**Designing a three-helix interface against a nuclear transport factor 2 family protein**

The target is a nuclear transport factor 2 family protein from Sphingomonas.

Target sequence: MGCISAIDHPTRVEVQELLSRYCHYLDHDRGDCWAKLFTHDGVFEESDGLTLRGPAELGSLPSIIRRDGGGMLRHMISTIIVDRCDASRDLIVSAYGPVADLRGDGGISTFYDYHIRINRVPAWRIARIVATRVGGVPVLLPHAQAQAEGTLHS

Starting minibinder: VEALKRLLAAAARSARFNRRYGSQVSEAQVIVAQAEAAGPGDEEAQEELRELEEFMLELAEEFFEELEEAGLEEADEETARLRRVVEEVRSQ

The predicted pose of the binder on its target:
């Protein structure tokens, strides 16, 4: 199946809903709901060095982003490709993700390439998401990133 | 929850099952542990356990259908034990 995915329509819809909830819960400081979108040892990795693992670390990120961004950031995930991992029932998802920063003049402040592994037990949940910043500025200022890592590592 | 724990223990012992579904077994074991820590009075956790049990049963049944189609049915002892546990849980 090389370049063309054979994933059925219901599965594609479920993935789109999962990623839509990811964006909404993150932007609206729903940390408990956001963390539940991940598996128990789920991992968020961002290319500027932030790595969060597990519900405690994941659950604290939305409030830090809201505080740092004033509630004016909007994550979007689109241009979604869903593939099946041959060795398991996991899904591999590739997507683009602009982040709009609506402070001041507004606009796309950050742009990510996402690589996402999704596991079903029994609901689809993110096992690992890697956000690679392709352009723009980091979503968190350096001190906020350190706070996210330091607060969760104690 | 006891039936689900027996199912997961048998699934964890089957190398053939774990090669395909090991991540599901691992996540399910954590969900069970978290629900036990929350206690039997946590209705949300108990509902999650019921859904998980049905999911794992369906997963195992699909696995055995695939083995039968491939002609590999019950090639090893641990996989045969898993089949028996699935049948036992379904009969309850």
């Amino acid at each position: 199946m090389g370049c063309i995915s054979a994933i059925d329509h219901p599965t594609r819809v479920e993935v789109q809903e999962l990623l839509s909830r990811y964006c909404h819960y993150l932007d609206h400081d729903r940390g408990d709901c956001w963390a539940k979108l991940f598996t128990h040892d789920g991992v968020f990795e961002e290319s500027d060095g932030l790595t969060l693992r597990g519900p405690a670390e994941l659950g604290s990120l939305p409030s830090i982003i809201r505080r740092d961004g004033g509630g004016m950031l909007r994550h979007m995930i689109s241009t979604i490709i869903v593939d099946r991992c041959d060795a398991s029932r996991d899904l591999i998802v590739s997507a683009y993700g602009p982040v709009a920063d609506l402070r001041g003049d507004g606009g796309i402040s950050t742009f990510y390439d996402y690589h996402i592994r999704i596991n079903r037990v029994p609901a689809w949940r993110i096992a690992r998401i890697v956000a690679t910043r392709v352009g723009g500025v980091p979503v968190l200022l350096p001190h906020a990133q350190a706070q996210a890592e330091g607060t969760l590592h104690s | 929850v006891e039936a689900l724990k027996r199912l997961l223990a048998a699934a964890a012992r089957s190398a053939r099952f774990n090669r395909r579904y090991g991540s599901q077994v691992s996540e399910a074991q954590v969900i069970v542990a978290q629900a036990e820590a929350a206690g039997p009075g946590d209705e949300e956790a108990q509902e999650e356990l019921r859904e998980l049990e049905e999911f794992m049963l369906e997963l195992a049944e699909e696995f055995f259908e695939e083995l039968e189609e491939a002609g590999l049915e019950e090639a090893d002892e641990e996989t045969a034990r898993l089949r028996r546990v699935v049948e036992e849980v379904r009969s309850q």

Every structure and every binding effect described below comes from computation, and none has been measured in the laboratory.

1. The first variant changes valine 30 to tryptophan, in helix 2 of the binder, and is predicted to bind better than the starting design. Val30 rests against the target's His40, and Trp30 keeps that contact with a much larger, aromatic surface. Elsewhere, the binder's Leu52 now also touches the target's Pro122. The added bulk and aromaticity beside His40 probably account for the gain. Trp30 is carried forward, and this becomes the best design so far.

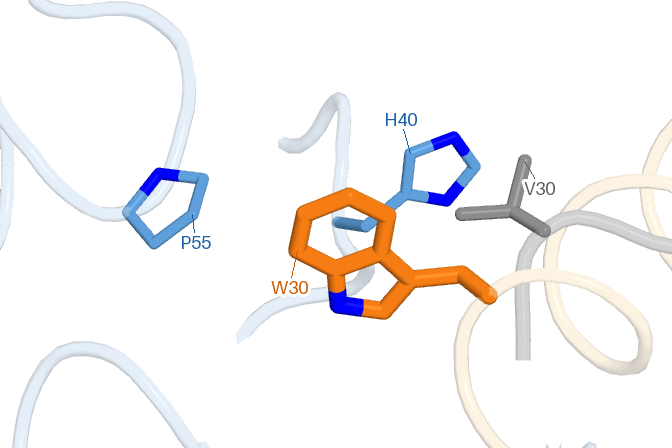
Close-up of valine 30 to tryptophan, with the old side chain in gray, the new one in orange, and the target's His40 and Pro55 in blue. In every panel, a dashed line is a polar contact in that particular model; the text goes by what most predictions agree on, which may be fewer bonds.

2. At the same position, tryptophan 30 to leucine is computed to be unfavorable. Leu30 still sits against the target's His40, and the model even adds hydrogen bonds from the binder's Gln24 to Asn119 and from Gln34 to His40. The contact between the binder's Leu52 and the target's Pro122 disappears, however. Leucine is greasy but smaller than tryptophan and not aromatic, so it likely covers His40 less well. The best design so far keeps Trp30.

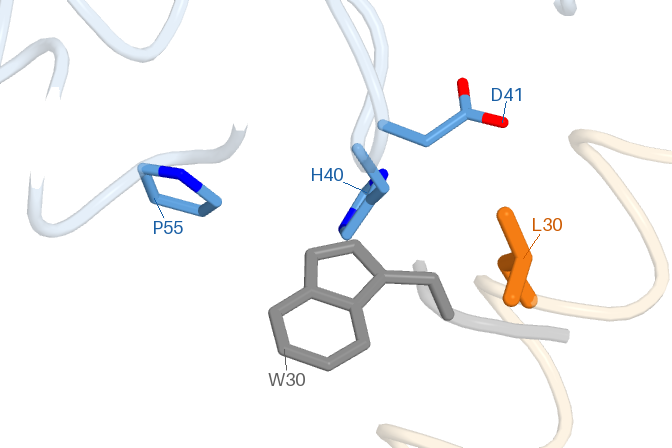
Close-up of tryptophan 30 to leucine, with the target's His40, Asp41 and Pro55.

3. The next mutation is serine 91 to alanine, near the end of the binder's last helix, and its predicted binding is about the same as that of the best design so far. Neither side chain makes a lasting contact with the target. Losing a small hydroxyl this far from the interface would be expected to matter little. Ser91 stays.

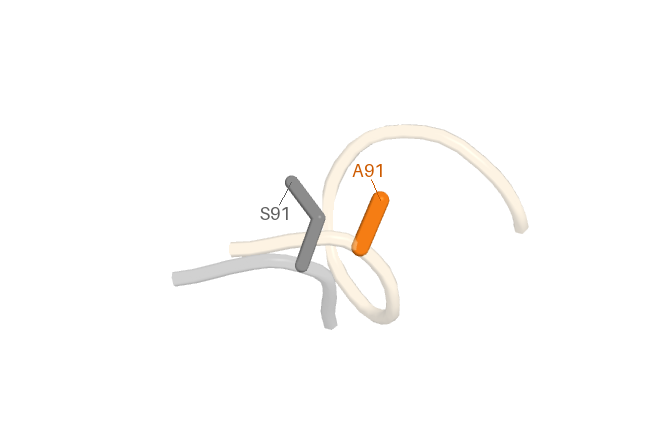
Close-up of serine 91 to alanine, where no target residue is close enough to be drawn.

4. Glutamate 51 to alanine, in helix 3, leaves the computed binding essentially unchanged. Glu51 only grazes the target's Pro122, and Ala51 does the same. Pro122 offers no charge for a carboxylate to pair with, which may be why removing one costs nothing noticeable. The best design so far retains Glu51.

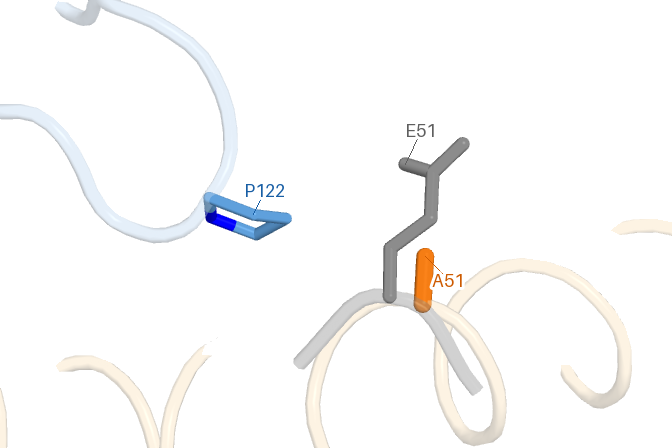
Close-up of glutamate 51 to alanine, with the target's Pro122.

5. Alanine 33 to arginine, in helix 2, is another mutation with no clear predicted effect. Ala33 has no steady contact with the target, and the long, positively charged Arg33 does not find one either. Without a partner on the target, the new charge has little obvious way to contribute. Ala33 is kept.

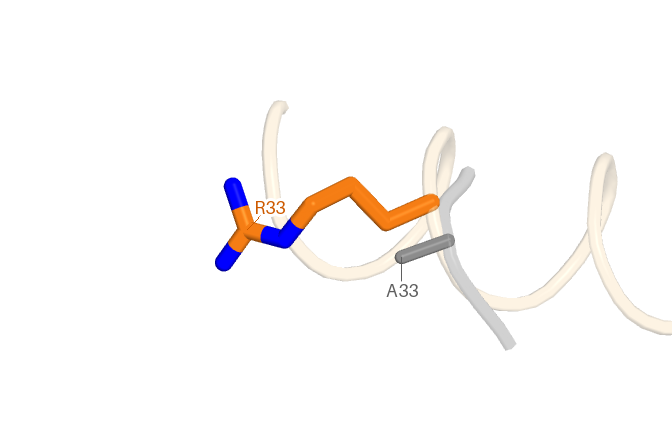
Close-up of alanine 33 to arginine, where no target residue is close enough to be drawn.

6. Returning to position 30, tryptophan 30 to asparagine is predicted to bind about as well as the best design so far. Asn30 still touches the target's His40 and gains a hydrogen bond to Asp41, while the binder's Gln24 picks up one to Asp90. Asparagine lacks the broad surface of tryptophan, but its polar group may compensate by pairing with Asp41, something neither valine nor leucine can do. With no clear advantage, Asn30 is not adopted, and Trp30 remains.

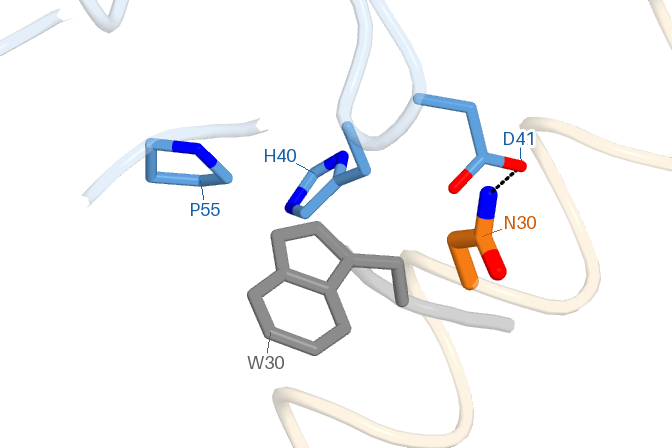
Close-up of tryptophan 30 to asparagine, with the target's His40, Asp41 and Pro55.

7. Isoleucine 31 to phenylalanine, also in helix 2, is predicted to bind worse. Ile31 lies against the target's Val121, and Phe31 loses that contact. The disturbance reaches further: the binder's Glu27 and Glu48 both lose their salt bridges to Arg125, and Leu52 comes away from Pro122. A plausible reading is that the larger aromatic ring does not fit the space that isoleucine fills. Ile31 stays in the best design so far.

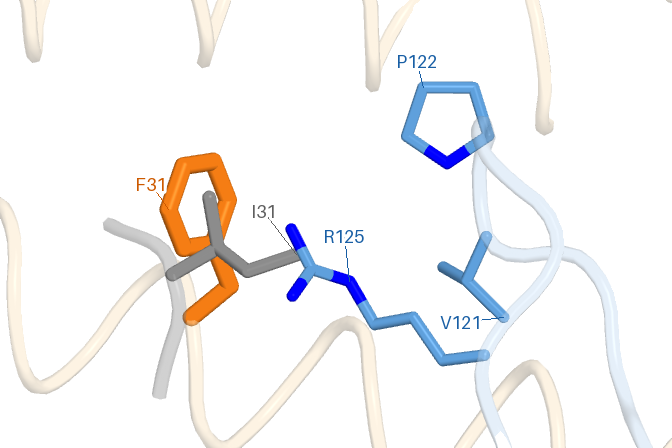
Close-up of isoleucine 31 to phenylalanine, with the target's Val121, Pro122 and Arg125.

8. Glutamine 24 to serine, in helix 2, comes out about level with the best design so far. Gln24 packs against the target's Val121. Ser24 gives up that contact and instead hydrogen-bonds to Asn119 and to the backbone of Arg120. Around it, the binder's Glu48 loses its salt bridge to Arg125, Leu52 loses Val121 and Pro122, and Arg20 moves against Arg89, which carries the same charge. The small polar side chain's new hydrogen bonds may offset these losses. Gln24 is retained.

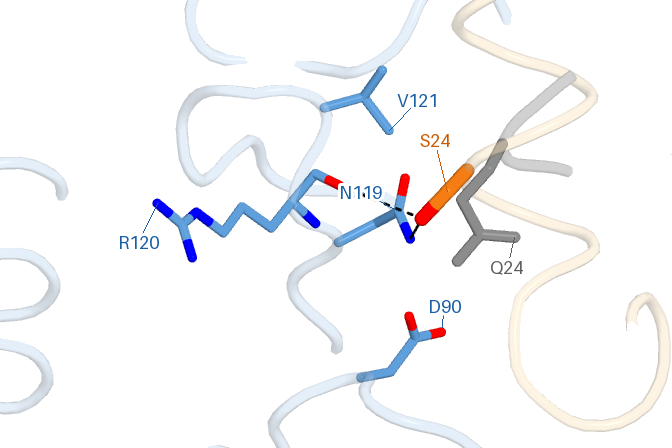
Close-up of glutamine 24 to serine, with the target's Asp90, Asn119, Arg120 and Val121.

9. Two mutations come together here, glutamate 27 to valine in helix 2 and leucine 52 to proline in helix 3, and the pair is computed to be strongly unfavorable. In the best design so far, Glu27 touches the target's Thr39 and Val121, hydrogen-bonds to His40 through both its side chain and its backbone, and forms a salt bridge with Arg125. Leu52 packs against Val121 and Pro122. For the double variant, the model cannot place the binder reliably, so its new contacts cannot be read. Proline is generally a poor fit within a helix, which may contribute, but nothing here separates its effect from that of Val27. Both original residues stay.

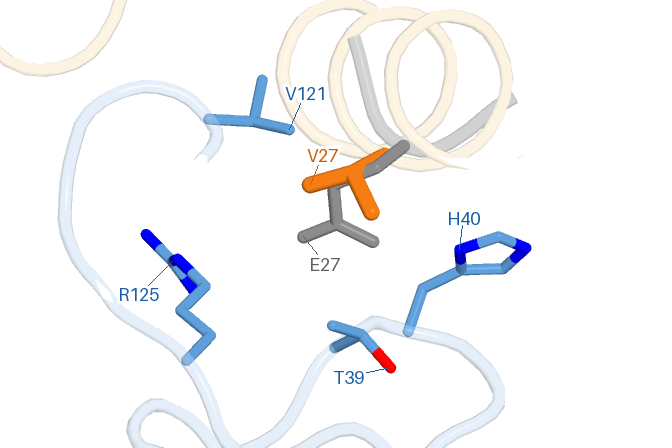
Close-up of glutamate 27 to valine, with the target's Thr39, His40, Val121 and Arg125.

10. Glutamine 24 to asparagine is predicted to make little difference. Asn24 keeps the contact with the target's Val121 and adds hydrogen bonds to Asn119 and to the backbone of Arg120. Asparagine is a shorter side chain with the same amide group, so broadly similar behavior is unsurprising. The extra hydrogen bonds bring no clear predicted benefit, and Gln24 remains.

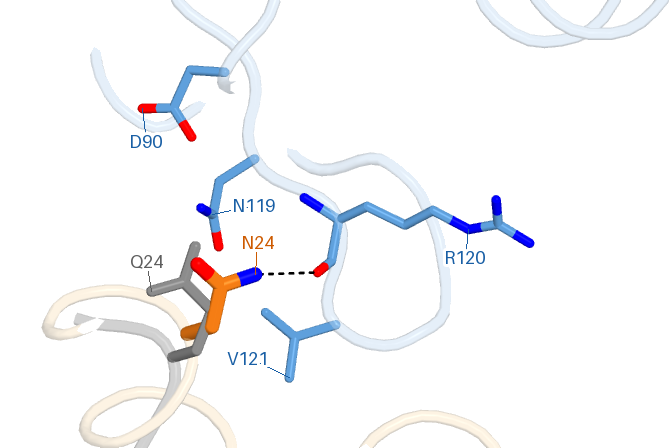
Close-up of glutamine 24 to asparagine, with the target's Asp90, Asn119, Arg120 and Val121.

11. Alanine 28 to isoleucine, in helix 2, also scores no clear change in predicted binding. Ala28 barely reaches the target's Val121, whereas the larger, greasy Ile28 packs against it. That gain is paired with losses: the binder's Leu52 no longer touches Val121, and Leu59 leaves Arg89. The new contact may therefore replace existing ones instead of adding to them. Ala28 is kept.

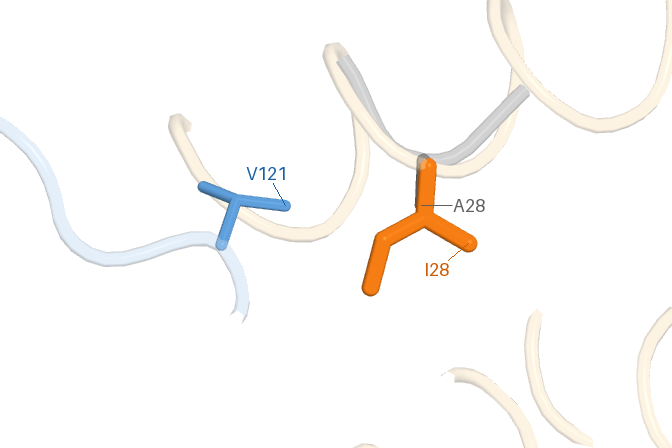
Close-up of alanine 28 to isoleucine, with the target's Val121.

12. Glutamine 24 to histidine is a third mutation at this position, and again the computed binding hardly moves. His24 packs against the target's Val121 just as Gln24 does, and no other contact changes. The two side chains seem interchangeable in this role, despite histidine's aromatic ring. The best design so far goes on with Gln24.

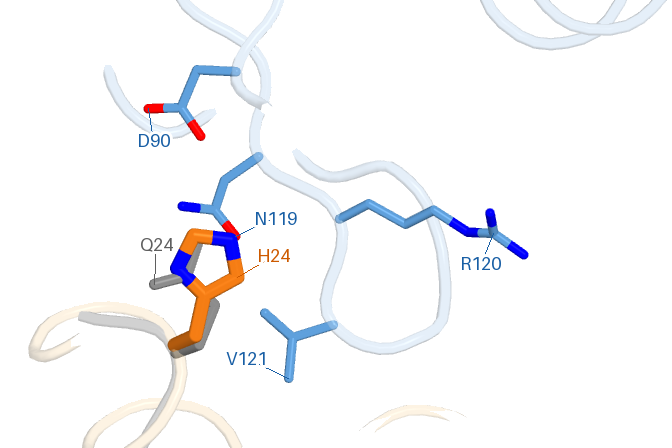
Close-up of glutamine 24 to histidine, with the target's Asp90, Asn119, Arg120 and Val121.

13. The next variant joins alanine 28 to leucine, in helix 2, with phenylalanine 55 to leucine, in helix 3, and is predicted to bind far worse. Phe55 spans the target's Arg120, Val121 and Pro122, while Ala28 only brushes Val121. The model gives no dependable placement for the variant, so the fate of these contacts is unknown. Losing the aromatic ring at position 55 is a reasonable suspect, since isoleucine at position 28 was tolerated, but leucine 28 was never tried alone. Ala28 and Phe55 both stay.

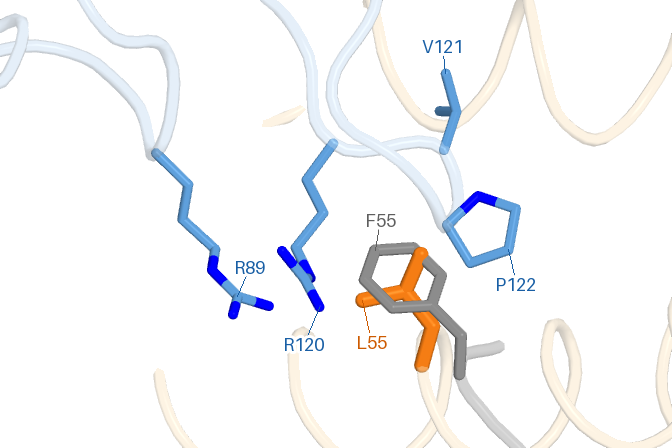
Close-up of phenylalanine 55 to leucine, with the target's Arg89, Arg120, Val121 and Pro122.

14. Glutamate 27 to glutamine, in helix 2, is computed to be highly favorable. Gln27 still touches the target's Thr39 and Val121 and still hydrogen-bonds to the backbone of His40. It gives up the side-chain hydrogen bond to His40 and the salt bridge to Arg125, although the binder's Glu48 still pairs with Arg125 and now packs against Pro122 too. In the starting model, Glu27 lies near Asp41, which is also negative, so removing that repulsion may outweigh the lost salt bridge. Gln27 joins Trp30 in the best design so far.

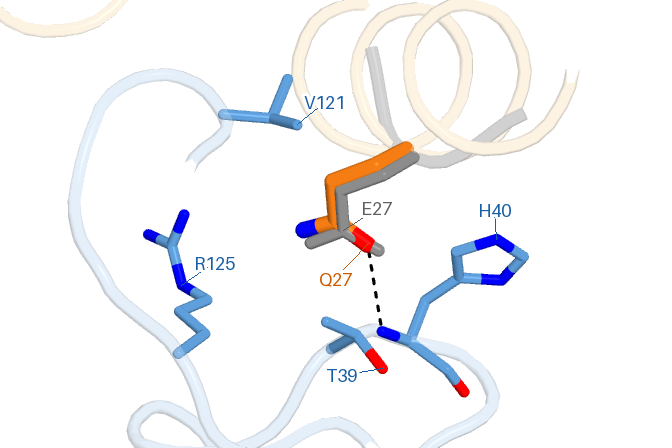
Close-up of glutamate 27 to glutamine, with the target's Thr39, His40, Val121 and Arg125.

15. Leucine 52 to valine and phenylalanine 55 to methionine, both in helix 3, together are predicted to bind far worse. Leu52 packs against the target's Val121 and Pro122, and Phe55 covers those two residues plus Arg120. Once more the model offers no reliable placement. Valine is smaller than leucine and methionine lacks an aromatic ring, so the greasy contact may be weakened, but the two effects cannot be told apart. Leu52 and Phe55 are retained.

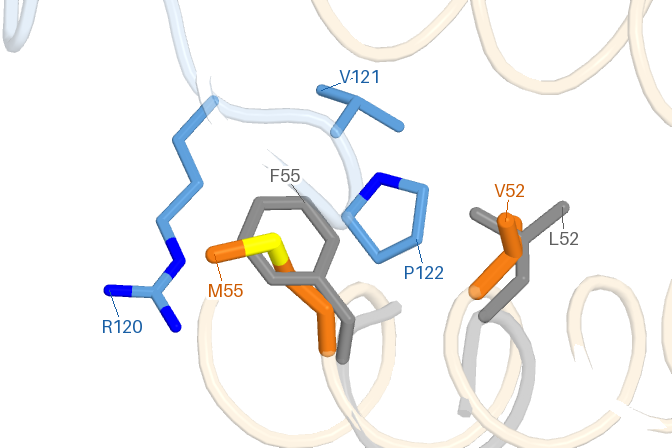
Close-up of leucine 52 to valine and phenylalanine 55 to methionine, with the target's Arg120, Val121 and Pro122.

16. The last variant combines tyrosine 21 to phenylalanine, in helix 2, with glutamate 62 to aspartate, in helix 3, and is predicted to bind better. Both positions face the target's Arg89. Phe21 packs against it as Tyr21 does, and Asp62 keeps the salt bridge while also packing on the arginine. The pair preserves an aromatic ring and a negative charge beside Arg89, which fits the result, though neither mutation can be credited alone. The binder's Arg20 now sits near Arg89, a like-charge contact that does not prevent the predicted gain. Both mutations are carried forward.

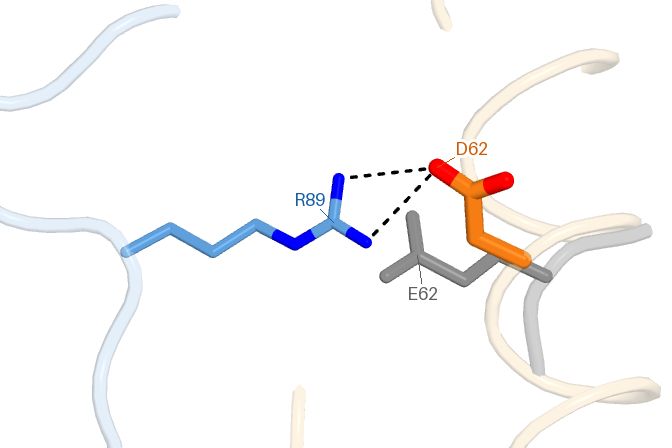
Close-up of glutamate 62 to aspartate, with the target's Arg89.

The best design overall is therefore this last one, with Phe21, Gln27, Trp30 and Asp62, and it is predicted to bind far better than the starting design.

Final design: VEALKRLLAAAARSARFNRRFGSQVSQAQWIVAQAEAAGPGDEEAQEELRELEEFMLELAEDFFEELEEAGLEEADEETARLRRVVEEVRSQ

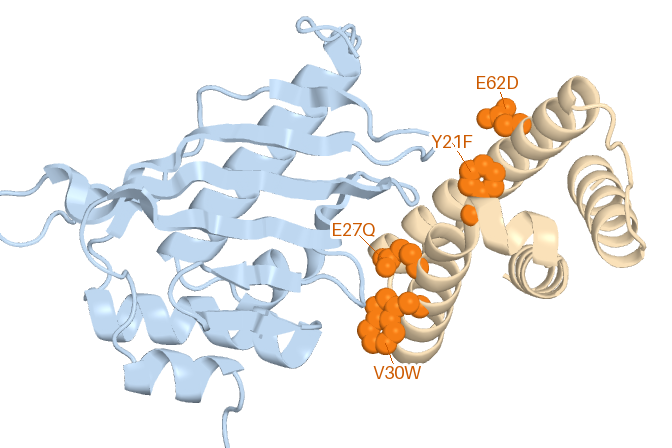
The whole final complex, with the target in pale blue, the binder in pale orange, and the side chains that differ from the start as orange spheres.

Taken together, the predictions favor a binder that meets this target with helices 2 and 3. Position 30, beside His40, favors tryptophan over valine or leucine, with asparagine a comparable polar alternative. Position 27 favors a neutral, polar glutamine, which reaches Thr39, His40 and Val121 without bringing a negative charge near Asp41. Position 31 favors isoleucine against Val121, and phenylalanine there is best avoided.

On helix 3, Leu52 and Phe55 cover the greasy patch around Val121 and Pro122. Every variant that altered either one fared much worse, but always with a second mutation, so keeping both is a cautious choice, not a proven need. Arg89 appears to suit an aromatic residue at position 21 and an acidic one at position 62, while Glu48 supplies a negative charge for Arg125; that glutamate was never varied.

Position 24 tolerates glutamine, serine, asparagine and histidine alike, and position 28 accepts isoleucine without clear benefit. Changes at positions 33, 51 and 91, which touch the target little or not at all, offer little to gain in these predictions.